Nanobody variants against the Mycobacteriales UPF0434 protein NCAST_36_00620

Target sequence: MAHESTIDATLLGLLACPQDKGPLQLVRTEADASVLYNPRLRRAYPIDNGIPVLLVDEARDVGEAEHEFFTAQS

Starting nanobody (VHH): QVQLQESGGGLVQPGGSLRLSCAASGFASSNVLDSWVRQAPGEGREWVSSISEGGNYKQYADSVKGRFTIARDNVKNTLYLLMDSLKSDDTAVYYCARYEMIIVDVSWGQGTQVTVSS

In silico complex, binder last:
């Protein structure tokens, strides 16, 4: 568990969205929590104690404003 | 259980090219993300490139964009890394990895040495 409790770049590259099999972005919410984001489907996956929860039924939908907030972080 | 075996490494001069192969055996090649990761002496692992099972999503680390190409052959269940314009900083052991989404697990190969030296 790193001091940020986030996913390092190597692990991020090894993972994919379980729904469309495409790449995920590591982004921070306005509440300063880290999530794994699929910008194509606008689905965000939680990271629970540094562990990605890459299950379709654990994701949440992301609205237009939050989508813009996430994509500005790239 | 999938087994991964890399090949194609070797000694090459700067500016040269190599093609790495990773043969996979075991499970069918669906619901996977295949990746190359490298580790230089005394360093941590560095993600290099990934490709989806359908080949429609490819990602590259900034350090290799424009020089390396990832590809897969689903009939042969083989992953490739085509490396052009090699630099001394590319010297590393290159590993292939397969993320299996259904079982949420990553399998690793044994690695192949790439050495770029004049």
């Amino acid at each position: 568990m790193a001091h940020e409790s986030t996913i390092d770049a190597t692990l991020l590259g090894l993972l994919a969205c379980p729904q469309d099999k495409g790449p995920l972005q590591l982004v921070r919410t306005e509440a300063d929590a880290s999530v794994l984001y699929n910008p194509r489907l606008r689905r965000a996956y939680p990271i629970d104690n540094g562990i990605p929860v890459l299950l379709v039924d654990e994701a949440r939908d992301v609205g237009e404003a939050e989508h813009e907030f996430f994509t500005a972080q790239s | 259980q999938v087994q991964l075996q890399e090949s194609g490494g070797g000694l090459v001069q700067p500016g040269g090219s190599l093609r790495l192969s990773c043969a996979a055996s075991g499970f069918a090649s669906s619901n996977v993300l295949d990746s190359w990761v490298r580790q230089a002496p005394g360093e941590g692992r560095e993600w290099v490139s990934s490709i989806s099972e359908g080949g429609n999503y490819k990602q590259y680390a900034d350090s290799v964009k424009g020089r390396f190409t990832i590809a897969r052959d689903n009939v042969k269940n083989t992953l490739y890394l085509l490396m052009d314009s090699l630099k001394s900083d590319d010297t590393a052991v290159y590993y292939c990895a397969r993320y299996e989404m259904i079982i949420v697990d990553v399998s690793w190969g044994q690695g192949t040495q790439v050495t770029v030296s004049s």

The site on NCAST_36_00620 runs from a helix carrying Thr10, Gly13 and Leu14 into a loop carrying Leu15, Ala16, Lys21, Gly22 and Pro23, with Arg40 and Leu54 nearby. The nanobody's framework meets the helix, while its CDRs cover the helix end and the loop. Numbering is sequential along each chain, not by an antibody scheme.

All structures and outcomes here are computed, and none is measured. Each mutant is built on and compared with the reference, meaning the best design so far.

1. This mutant has glutamate in place of Asn31, which grazes target Lys21, and threonine in place of Ser50, which hydrogen-bonds to the target's Gly13 backbone. Note: the pair is expected to weaken the complex greatly. No reliable pose emerges. Threonine's extra methyl might disturb the hydrogen bond, but neither edit can be blamed alone.

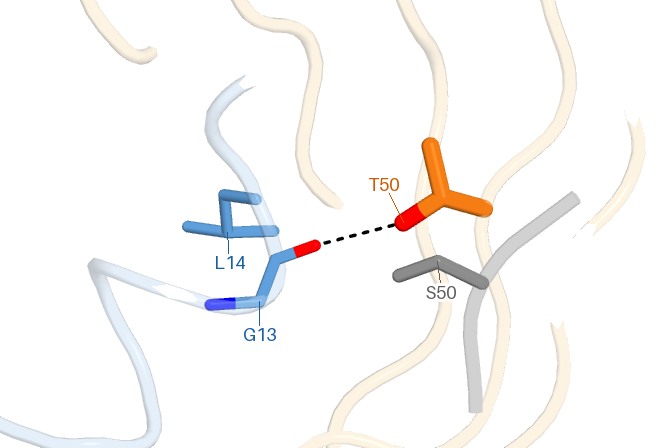
Threonine (orange) in place of Ser50 (gray), with target Gly13 and Leu14 (blue). Here and below, any dashes link polar atoms that lie close in one sampled model; some don't hold up in repeat predictions, and the text doesn't count them.

2. The edit is tyrosine in place of Gln59, a CDR2 residue resting on target Pro23. The short version: likely much worse binding. The nanobody's placement becomes uncertain, perhaps because a rigid ring cannot fit where glutamine does.

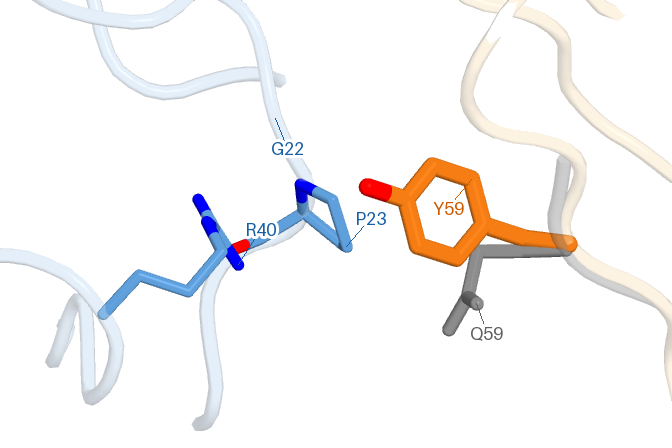
Tyrosine in place of Gln59, overlaid on the reference pose near target Pro23.

3. Glycine goes in place of Tyr57 in CDR2, whose ring lies against target Lys21, Gly22, Pro23 and Arg40. With this edit included, the binder is predicted to fall far below the reference. There is no convincing pose, plausibly because glycine removes a broad packing surface.

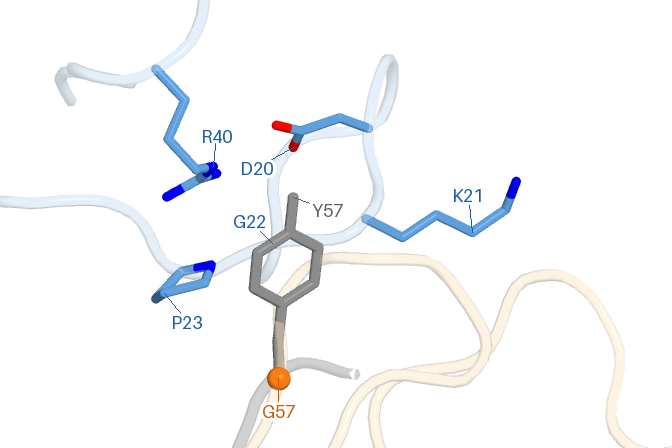
Glycine in place of Tyr57, overlaid on the reference pose near target Lys21, Pro23 and Arg40.

4. Asparagine goes in place of Ser35, a CDR1 residue in faint contact with target Gly13 and Leu14. Note: this is expected to weaken the complex sharply. The new contacts are unresolved, though space beside the helix may be too tight for an amide.

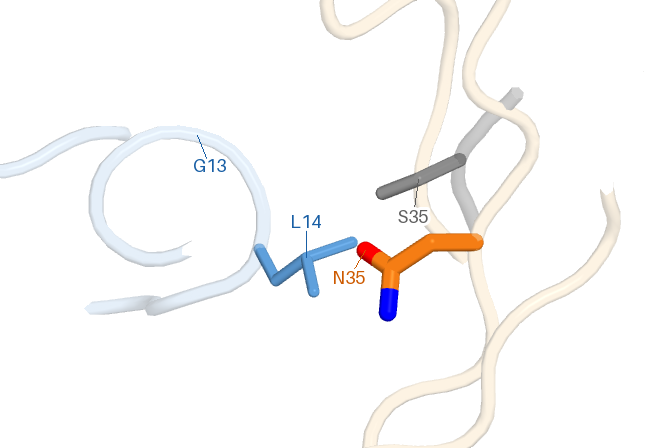
Asparagine in place of Ser35, beside target Gly13 and Leu14.

5. CDR3 takes lysine in place of Ala97, which brushes target Leu14, and valine in place of Tyr99, which leans on target Leu14 and Leu15. The short version for the pair: likely far worse binding. No dependable pose results. A charge near the leucines and the loss of the ring could both contribute.

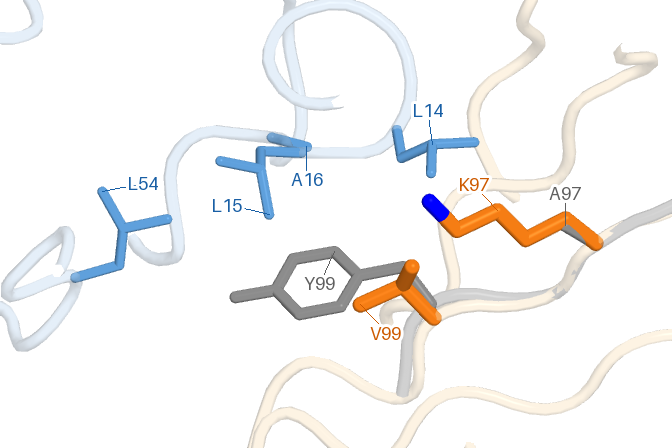
Lysine in place of Ala97 and valine in place of Tyr99, overlaid on the reference pose near target Leu14 and Leu15.

6. Valine in place of Tyr99 now comes alone, at the same contact with target Leu14 and Leu15. As long as it is included, the binder is predicted to underperform the reference. The pose is again uncertain, and valine probably lacks the ring's reach. The loss is smaller than in mutant 5, suggesting that lysine did additional harm there.

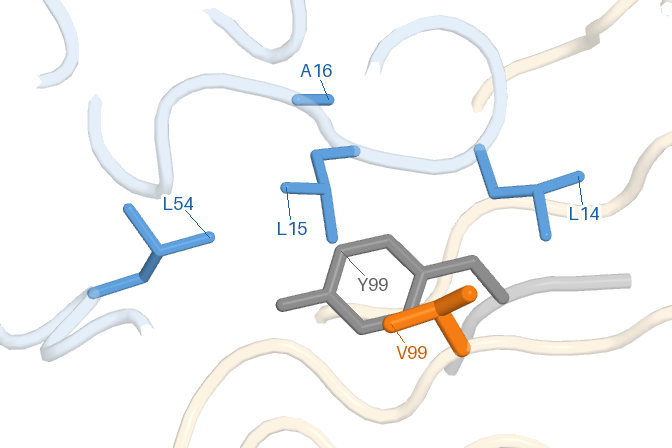
Valine in place of Tyr99, beside target Leu14, Leu15, Ala16 and Leu54.

7. Isoleucine goes in place of Leu33, which covers target Leu14, Leu15 and Ala16, and glutamine in place of Tyr57, the ring against target Lys21 to Pro23 and Arg40. Note: a much weaker complex is expected. No clear pose emerges. Losing the ring could suffice, judging by mutant 3, so isoleucine's own effect is unknown.

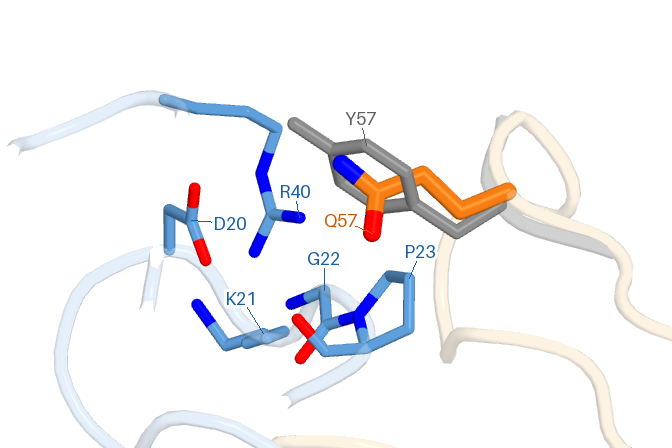
Glutamine in place of Tyr57, overlaid on the reference pose near target Lys21, Pro23 and Arg40.

8. The edit is isoleucine in place of Asn31, the CDR1 residue just within reach of target Lys21. The short version: likely far worse binding. The contacts cannot be assigned, but a branched hydrocarbon is probably a poor neighbour for lysine's charged tip.

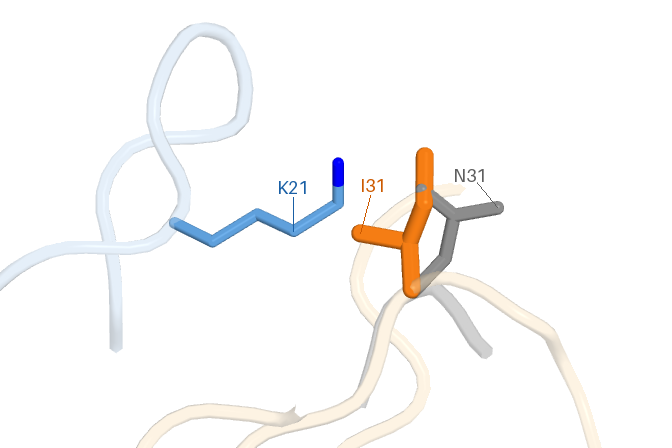
Isoleucine in place of Asn31, overlaid on the reference pose near target Lys21.

9. CDR2 takes aspartate in place of Glu53, which lies against target Lys21 and forms a salt bridge with it, and isoleucine in place of Lys58, which has no lasting target contact. With both included, the binder is predicted to outbind the reference, and both carry forward. Asp53 keeps the packing and the bridge, Ile58 makes no consistent contact, and binder Tyr99 loses its packing against target Leu14. These contacts do not explain the gain, and neither edit can take sole credit.

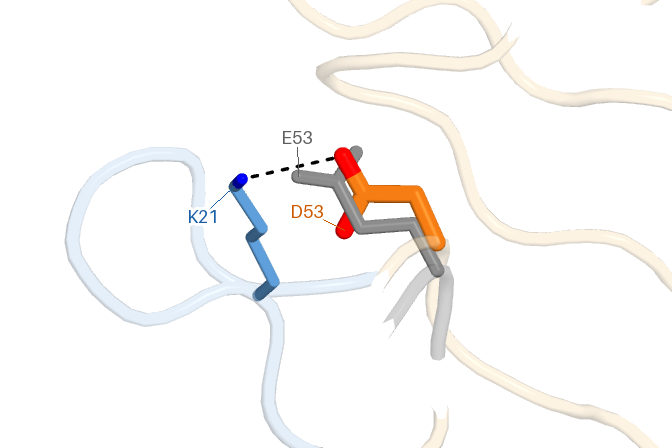
Aspartate in place of Glu53, beside target Lys21.

10. Methionine goes in place of Tyr99, which now rests on target Leu15, Ala16 and Leu54. Note: this is expected to weaken the complex severely. No trustworthy pose remains. Together with the valine result, this suggests that hydrophobicity alone cannot stand in for tyrosine's flat ring.

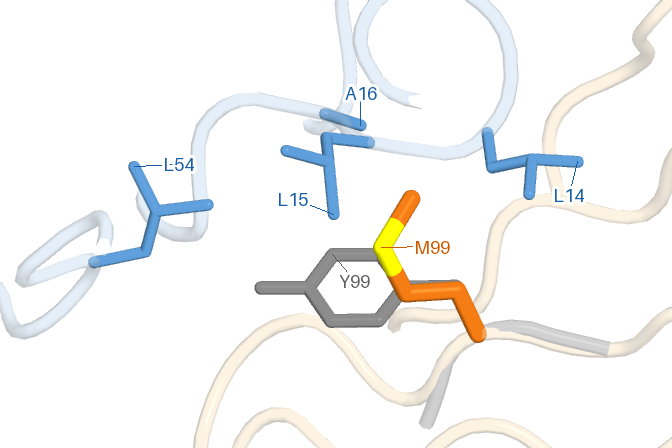
Methionine in place of Tyr99, overlaid on the reference pose near target Leu15, Ala16 and Leu54.

11. This mutant has methionine in place of Asp53, the salt-bridge partner of target Lys21. The short version: likely much worse binding. The pose is unresolved. Methionine offers packing but no charge, so the ion pair is probably what matters here.

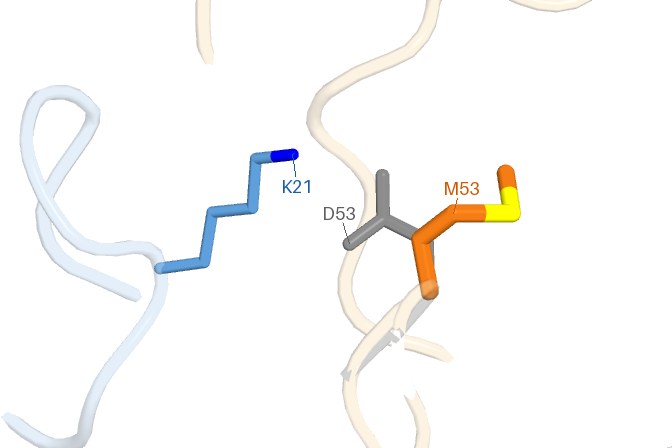
Methionine in place of Asp53, overlaid on the reference pose near target Lys21.

12. Aspartate goes in place of Asn31, which only skims target Lys21. As long as this edit is included, the binder is expected to outbind the reference, so it carries forward. Asp31 forms its own salt bridge with that lysine. Aspartate is nearly the same shape as asparagine, making the added charge the likely cause.

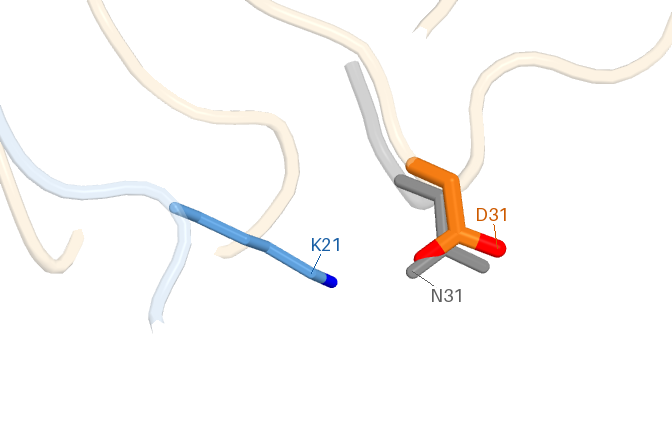
Aspartate in place of Asn31, beside target Lys21.

13. The edit is valine in place of Gln59, which sits against target Pro23. Note: a far weaker complex is expected. The nanobody cannot be placed reliably. Since tyrosine also fares badly, the position may need glutamine's slim, flexible, polar side chain.

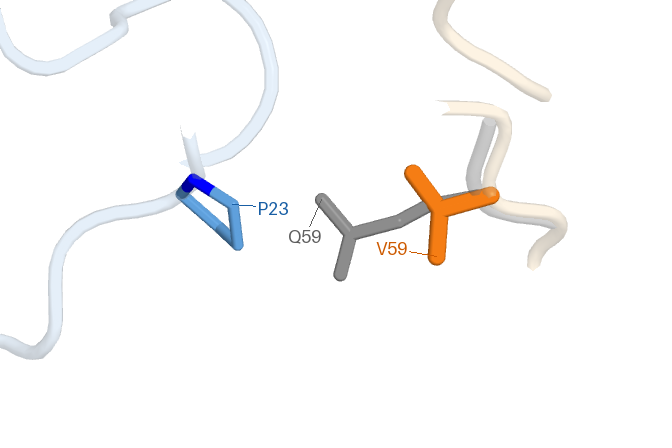
Valine in place of Gln59, overlaid on the reference pose near target Pro23.

14. Alanine goes in place of Ser35, which lightly touches target Gly13 and Leu14. The short version: likely worse binding. Ala35 grazes only target Leu14, and binder Tyr99 regains its packing against that leucine. Serine's hydroxyl may help locally, though the contacts give no clear explanation.

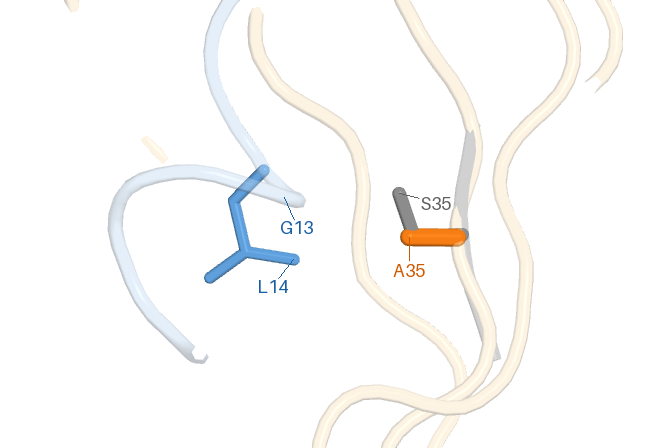
Alanine in place of Ser35, beside target Gly13 and Leu14.

15. CDR1 takes glutamine in place of Leu33, which lies across target Leu14, Leu15 and Ala16. With this edit included, the binder is predicted to outbind the reference, and the edit is kept. Gln33 still rests on target Ala16 and hydrogen-bonds to the backbone of target Gly13, Leu14 and Leu15. This stretch looks greasy in sequence, but its exposed backbone apparently makes an amide the better partner.

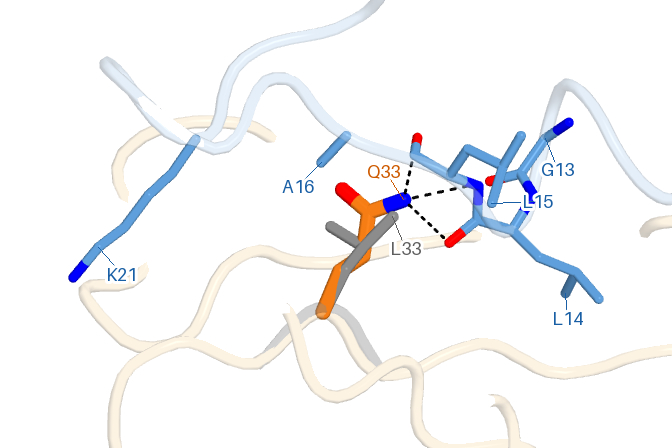
Glutamine in place of Leu33, beside target Gly13, Leu14, Leu15 and Ala16.

16. Arginine goes in place of Tyr57, which spans target Lys21 to Pro23 and Arg40, and serine in place of Gln59, which meets target Pro23. Note: the pair is expected to weaken the complex greatly. No credible pose results. Lost packing or repulsion from the target's basic residues could be responsible, and the edits cannot be separated.

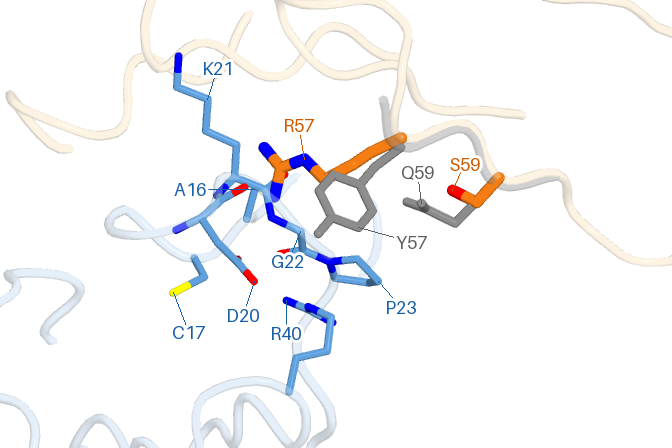
Arginine in place of Tyr57 and serine in place of Gln59, overlaid on the reference pose near target Lys21, Pro23 and Arg40.

17. This mutant has methionine in place of Ser35, in glancing contact with target Gly13 and Leu14. The short version: likely far worse binding. The pose is uncertain. As with asparagine, crowding beside the helix is a reasonable guess.

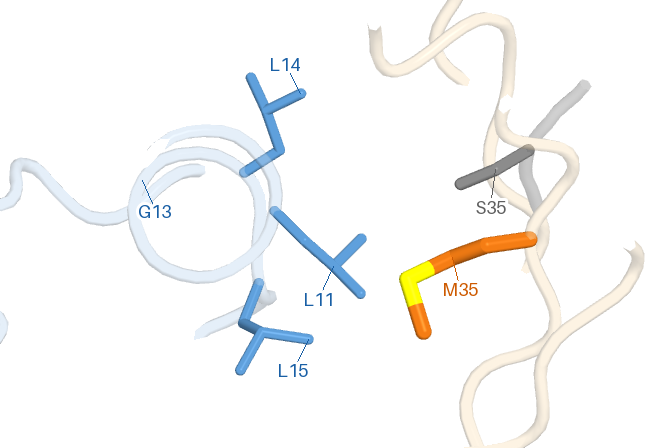
Methionine in place of Ser35, beside target Leu11, Gly13, Leu14 and Leu15.

The best design overall is mutant 15, with aspartate in place of Asn31, glutamine in place of Leu33, aspartate in place of Glu53 and isoleucine in place of Lys58. It is predicted to bind far better than the start, and its interface is modelled with confidence.

Its sequence: QVQLQESGGGLVQPGGSLRLSCAASGFASSDVQDSWVRQAPGEGREWVSSISDGGNYIQYADSVKGRFTIARDNVKNTLYLLMDSLKSDDTAVYYCARYEMIIVDVSWGQGTQVTVSS

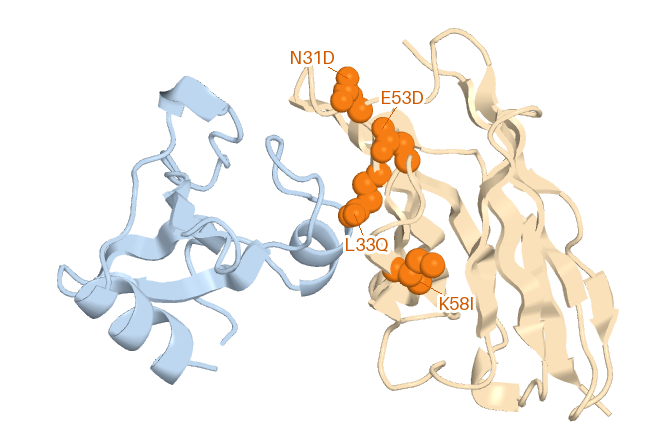
The whole final complex, with the target pale blue, the binder pale orange and side chains that differ from the start as orange spheres.

For this target, the predictions favor short acidic side chains at binder positions 31 and 53, both paired with target Lys21, and glutamine at 33 to hydrogen-bond with the backbone where the helix ends. They also favor tyrosine at 57 and glutamine at 59 against the target loop around Pro23, tyrosine at 99 against target Leu15 and Ala16, and a small, polar serine at 35.

In the model, binder Val37, Arg45, Trp47, Ser50 and Trp108 hold the target helix, and binder Met101 lies against target Lys21. None of these is varied alone, so their preferences remain open, as does the contribution of binder Ile58.

The predictions argue against hydrophobic replacements at binder positions 31 and 53, extra bulk at 35, tyrosine or valine at 59, and giving up the ring at either 57 or 99.